Editing a nanobody against a VbhA antitoxin domain

The target, an antitoxin VbhA domain-containing protein from Clostridioides: MEEYLIKNTTKEQRREFVNGALAIGSIDSREPELDVKKLMDEYVDGNKELEDVRIEIIKLYERKYNVKKEN

The starting binder, a 126-residue nanobody: EVQLVESGGGLVQPGGSLRLSCAASGRTLSGYSMAWFRQAPGQEREFVAGIQWFTDITLYADSVRGRFTNSRDNSKNTLYLQMNSLRAEDTAVYYCAAARNLFLGGLRNSEYMQYWGQGTLVTVSS

Backbone model:
């Protein structure tokens, strides 16, 4: 994870990482989750580290899908 | 590109257990969400279980929750499905699938999957 730290990356590198993570299959009407995109944009913009964004996405998914990630 | 190879299928008695494996080759599975689907004769392919690559959150179909456990071993580039308390209705060809995405809900939709294995047959019969 050190290679993804904001201090070790440029905005372009962080955008490339996030774009890779959001790759979508061939389905025409697939809609990305906007709240996940907003959280990942905070990492791209240098406002939150990727691990902090990951934790927030886990909480968001637990609420949206009524699931729990066991630690 | 990614190639997926399932193994571990076979004949088992009701109440028995099997562990399916899905080995990926060609590149690491980091960045890929992975799922198991199954198809019984004359039926549509249905979602069984999936794990989201970024969060490691696992979703299960209601019919298998509590009986099946989905897990992955990144050091072996392998996805596992531990199937316990097997029933006749679990008889199917089980497919491993992978896709790059962050969206948990997409795991249930076979149309989002980019790579598929050849399938492994599981038969639950006396």

Numbering runs sequentially along each chain, with no antibody scheme. Every structure and outcome here is a computed prediction, and nothing has been tested in an assay.

Let's begin with the site. The binder's CDR2 lies against a largely hydrophobic, helical surface that includes target M40, L50, I57, I58 and Y61. CDR3 reaches target L22, Y65 and the loop around R30 and P32. Each mutant is built on the best design so far, which I call the working design. Edited residues are always the binder's, and the residues they touch are the target's.

1. We start with I57E and F103H. The binder's I57 rests on target I58, Y61, V67 and K69, and F103 on L22 and P32. The change seems to hurt predicted binding, so we keep the starting design. The mutant cannot be placed reliably, perhaps because both edits bring polar groups to greasy surfaces.

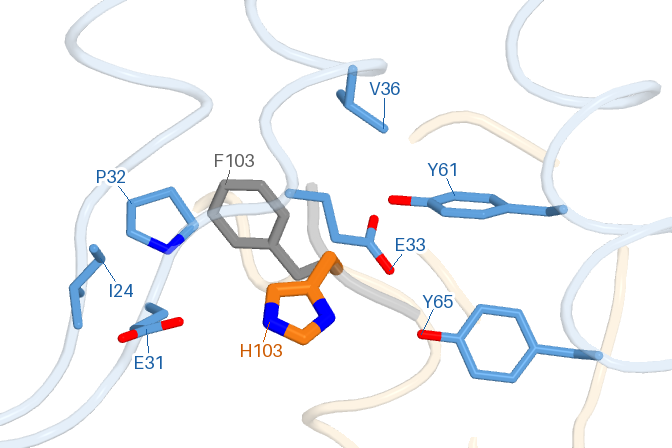
F103H, overlaid on the earlier design's pose near target P32, V36 and Y61, with the old side chain gray, the new one orange and target residues blue. Throughout, dashed lines are the polar contacts of just the one model drawn; only those that persist from model to model count as bonds in the text.

2. Next come Q52D and F103W. Q52 only grazes Y61, while F103 sits on L22 and P32. Engineered into the working design, the pair tightens predicted binding, and we carry both forward. D52 still just grazes Y61. W103 adds A21 and V36 and hydrogen-bonds to the A21 backbone, and binder T55 picks up target I57. The larger indole, with its NH donor, is the likelier cause, though the edits are not separated.

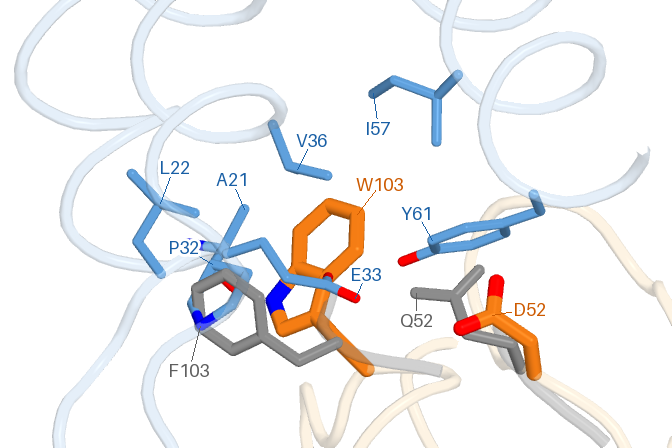
F103W and Q52D, with target A21, L22, P32, V36 and Y61.

3. Now take T55L and W103S. T55 touches target I57, I58 and Y61, and W103 has the contacts we just saw. When these edits are introduced, predicted binding is greatly weakened, and we drop them. No dependable pose emerges. Serine probably leaves the indole's space empty, and leucine may crowd the helix.

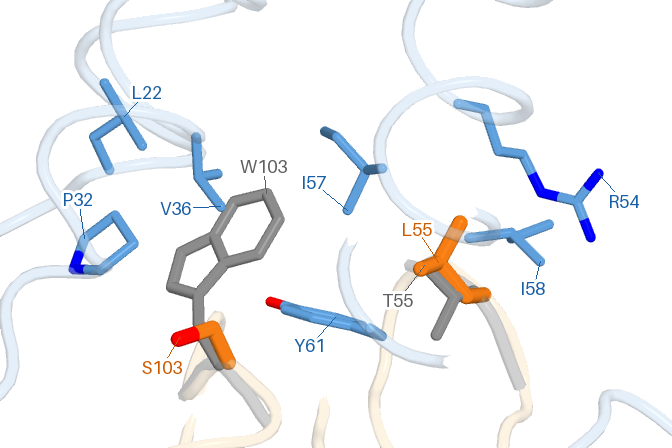
W103S and T55L on the earlier design's pose, with target L22, P32, V36, I58 and Y61.

4. L102R and L104N replace two leucines, one against R30, the other against Y61 and Y65. Adding them should make binding weaker, so the leucines stay. The pose is uncertain, but arginine could repel R30, and asparagine offers the tyrosines little nonpolar surface.

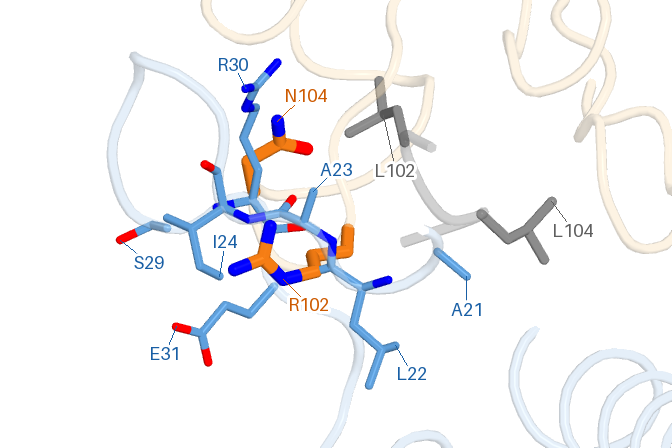
L104N and L102R on the earlier design's pose, with target L22, I24 and R30.

5. Consider W53E and Y112F. W53 leans on A21, while Y112 touches I27 and R30 and hydrogen-bonds to the S29 backbone. Honestly, this mutant looks like a step backward in the model, and we leave it. Neither new residue holds a lasting contact. The binder shifts, bringing its N101 onto target L22 and its R108 onto Y65, while W103 loses its hydrogen bond. Removing either the indole or the hydroxyl might have unsettled it.

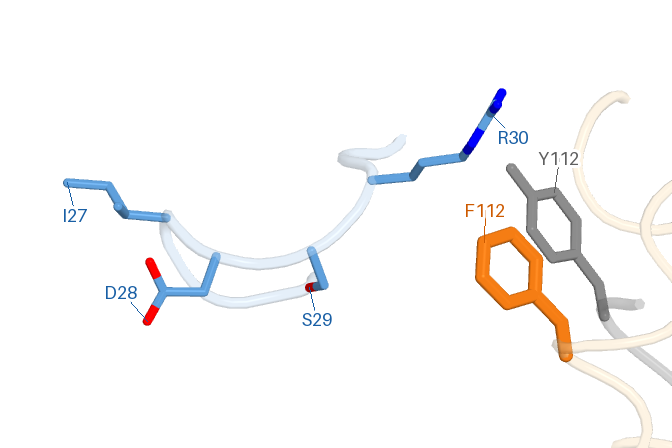
Y112F, with target I27, S29 and R30.

6. L59F and L102Y put rings where leucines meet Y65 and R30, respectively. The predicted outcome for engagement of the target is a loss, and neither is kept. The rings may be too bulky, but without a trustworthy pose that is a guess.

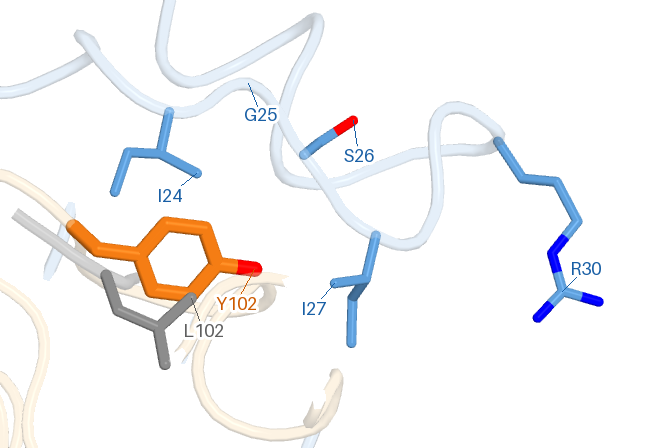
L102Y, with target I24, I27 and R30.

7. Here are F54H and Y112D. F54 nestles among M40, L50, R54 and target I57, its backbone hydrogen-bonded to R54, and Y112 lies along the R30 loop. The change seems to hurt predicted binding badly, and is discarded. The model cannot settle on a placement. Histidine plausibly suits that greasy patch poorly, and aspartate gives up a ring.

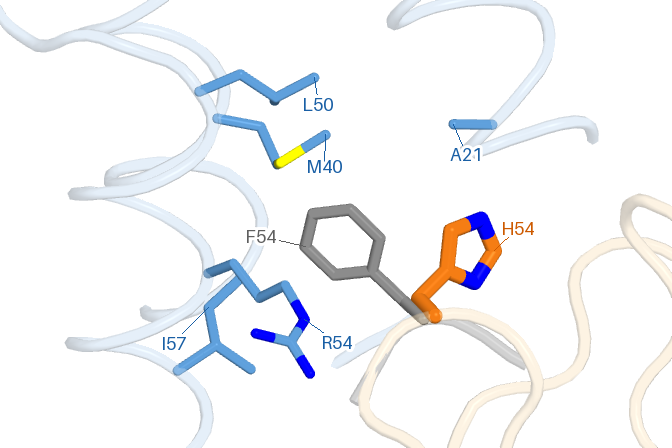
F54H on the earlier design's pose, with target M40, L50, R54 and I57.

8. We turn to N101Y and G105L. N101 touches A21 and hydrogen-bonds to the G20 backbone, while G105 brushes Y65. Engineered into the working design, these edits tighten predicted binding, and both stay. Y101 trades the hydrogen bond for a seat over G20 and A21, L105 settles against Y65, and W103 now reaches M40. Small residues such as glycine and alanine leave room for a flat ring, so added buried surface from either edit may explain the gain.

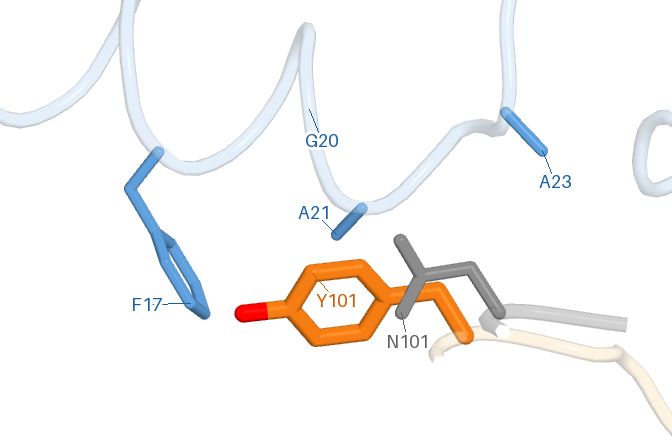
N101Y, with target F17, G20 and A21.

9. Now for R100K and W103L. R100 skims R30, while W103 spans A21, L22, P32, V36 and M40. With these introduced, modelled binding is sharply weakened, and we set them aside. K100 only brushes I24, and L103 makes glancing contacts with no hydrogen bond. Binder L102 and L105 find I24 and P32, but L104 loses Y65 and Y112 loses R30. I infer that hydrophobicity alone cannot replace the indole, although K100 may contribute.

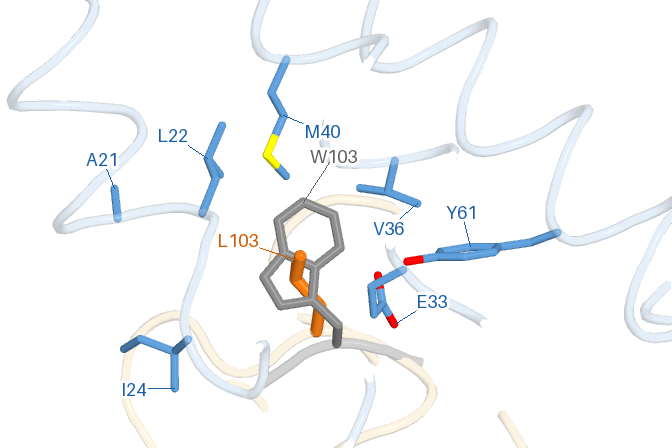
W103L, with target A21, L22, V36 and M40.

10. This mutant carries L59V and Y101F. L59 now only grazes V67, and Y101 covers G20 and A21. These edits should make binding weaker in the model, so the working design stands. Both new residues keep the same partners, though W103 loses M40. The contacts do not tell us whether the missing hydroxyl or the shorter valine matters.

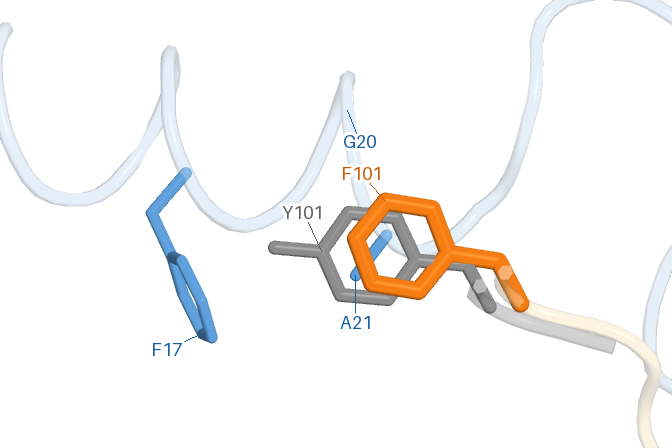
Y101F, with target F17, G20 and A21.

11. Then we have L59I and L105R. L59 is at the fringe by V67, and L105 is against Y65. This mutant looks like a predicted improvement, and becomes the working design. I59 remains marginal, while R105 lies along P32 and E33. A positive side chain may suit this acidic stretch, but no salt bridge appears, and I59 could share the credit.

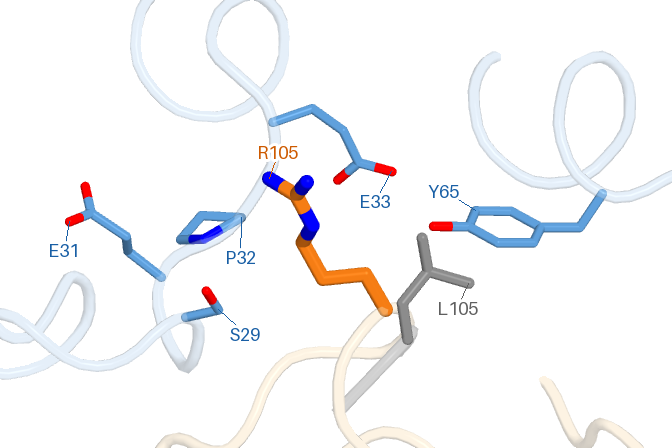
L105R, with target E31, P32, E33 and Y65.

12. W103Q and R105G alter the tryptophan bonded to A21 and the arginine beside P32 and E33. The computed outcome is a large loss, so neither is retained. Q103 makes only a backbone-to-backbone hydrogen bond with G25, and G105 skims I27. Binder Y101 slides from G20 to I24, L102 loses R30, and Y112 swaps R30 for I27. CDR3 apparently loses its seating.

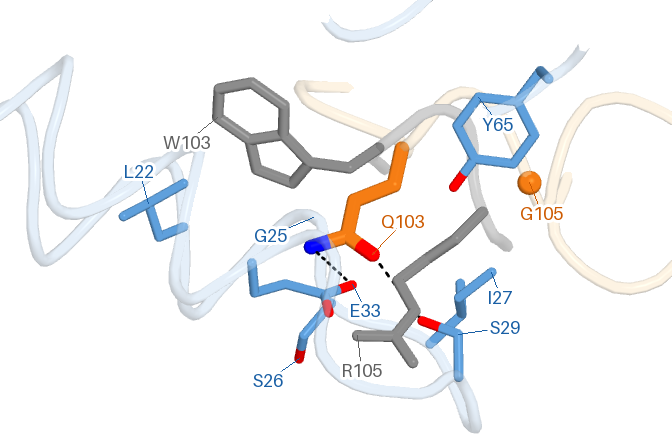
W103Q and R105G, with target L22, G25, I27 and E33.

13. Take Y101A and L102I, where the tyrosine covers G20 and A21 and the leucine meets R30. The change seems to do serious harm to predicted binding, and we drop it. A101 keeps only A21, and I102 has no consistent partner. Binder R100 gains I24, but W103 comes off A21 and R105 off P32. Losing the ring, or branching next to the backbone, may displace the neighbours.

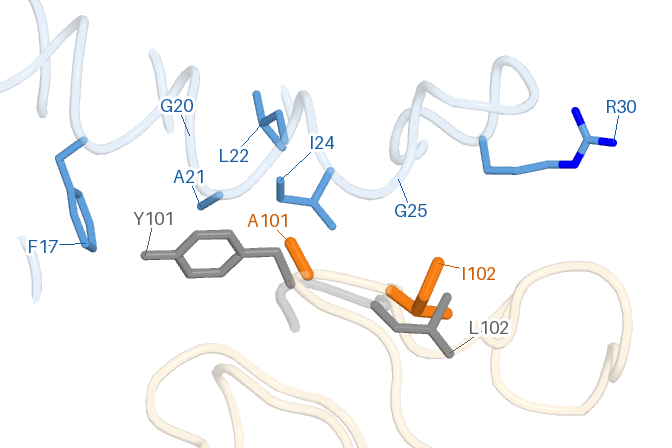
Y101A and L102I, with target G20, A21 and R30.

14. Next are I57W and Y101L. The binder's I57 contacts I58, Y61 and K69, and Y101 sits over G20 and A21. Engineered into the working design, they loosen predicted binding greatly, and are not kept. No reliable pose is found. Tryptophan may be too large here, and leucine lacks a flat face.

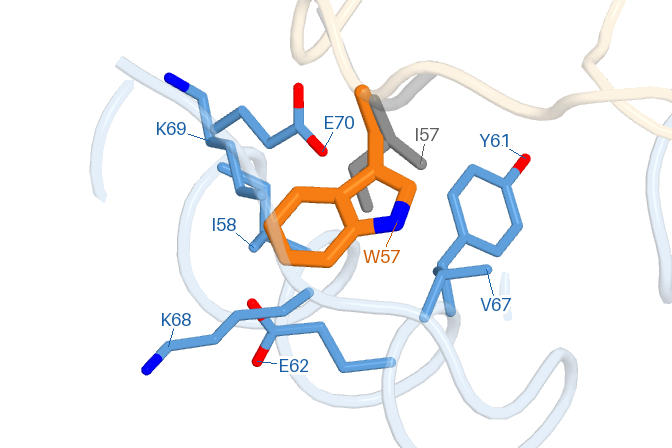
I57W on the earlier design's pose, with target I58, Y61 and K69.

15. Y101I and Y112W exchange the tyrosine on G20 and A21 and the one now on S29 and R30. When they are introduced, expected binding is much weakened, and both tyrosines stay. I101 holds only A21, and W112 only R30. Neither shape seems to cover the target as tyrosine does.

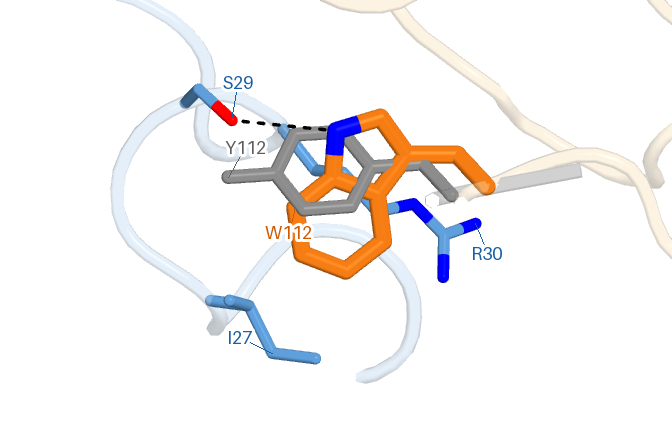
Y112W, with target I27, S29 and R30.

16. Y101L and Y112D change the same two tyrosines, again starting from G20 and A21, and from S29 and R30. The pair should make modelled binding far weaker, so we pass on it. L101 moves to I24, while D112 forms a salt bridge with R30. That charge pair apparently cannot make up for two lost rings.

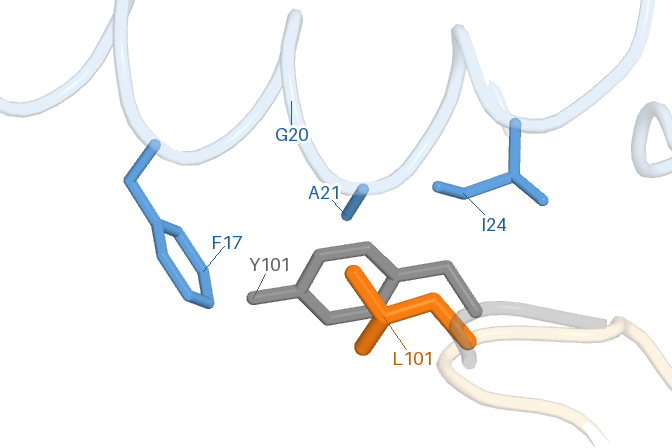
Y101L, with target G20, A21 and I24.

17. Here we have R100L and Y112I. R100 now hydrogen-bonds to R30 through its own backbone, and Y112 lies on S29 and R30. Honestly, the mutant looks like a predicted step backward, and is left behind. L100 keeps the bond and adds I24, Y101 also reaches I24, and I112 touches I27 and R30. But W103 loses its packing against A21, which may outweigh those gains.

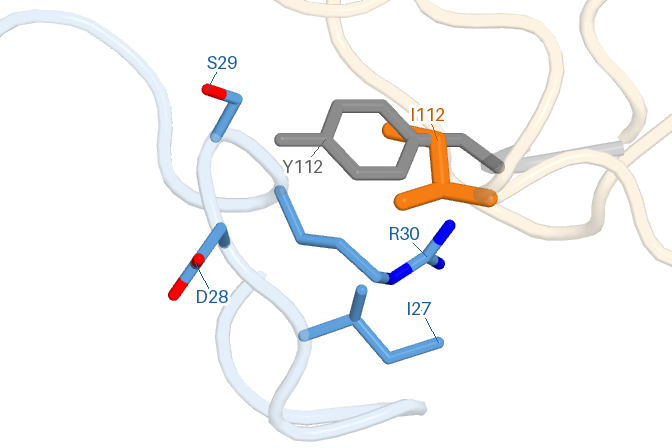
Y112I, with target I27, S29 and R30.

The best design overall is mutant 11, carrying Q52D, L59I, N101Y, F103W and G105R. It is predicted to bind far better than the start, with a confidently modelled interface.

Its sequence: EVQLVESGGGLVQPGGSLRLSCAASGRTLSGYSMAWFRQAPGQEREFVAGIDWFTDITIYADSVRGRFTNSRDNSKNTLYLQMNSLRAEDTAVYYCAAARYLWLRGLRNSEYMQYWGQGTLVTVSS

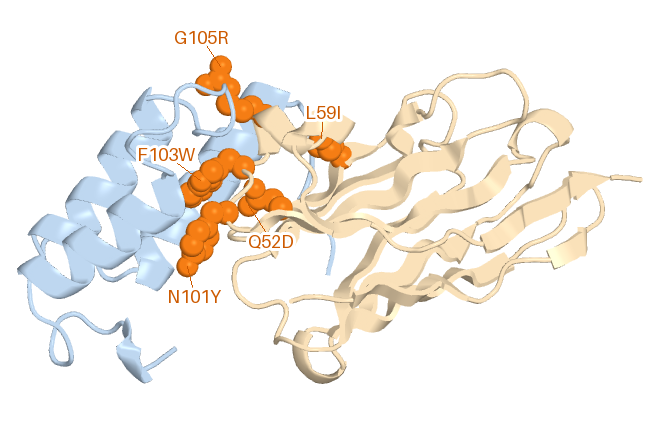
The whole final complex, with the target pale blue, the binder pale orange and side chains that differ from the start as orange spheres.

So what does this target want? Edits came in pairs, so these preferences are inferences. The predictions most clearly favor tryptophan at binder position 103, spanning target A21, L22, P32, V36 and M40 and hydrogen-bonding to the A21 backbone. They favor tyrosine at 101 over G20 and A21, tyrosine at 112 along S29 and R30, and arginine at 105 near E33.

They also favor keeping the binder's W53, F54, T55 and I57 against the helical surface, L102 on target R30, and L104 on Y61 and Y65. Binder positions 52 and 59 hardly reach the target, so their roles remain uncertain.

The predictions argue against shrinking residue 103, removing the ring at 101, or putting polar groups on the hydrophobic patches. They also caution against chasing a new contact, even a salt bridge, at the expense of the aromatic side chains that appear to seat CDR3.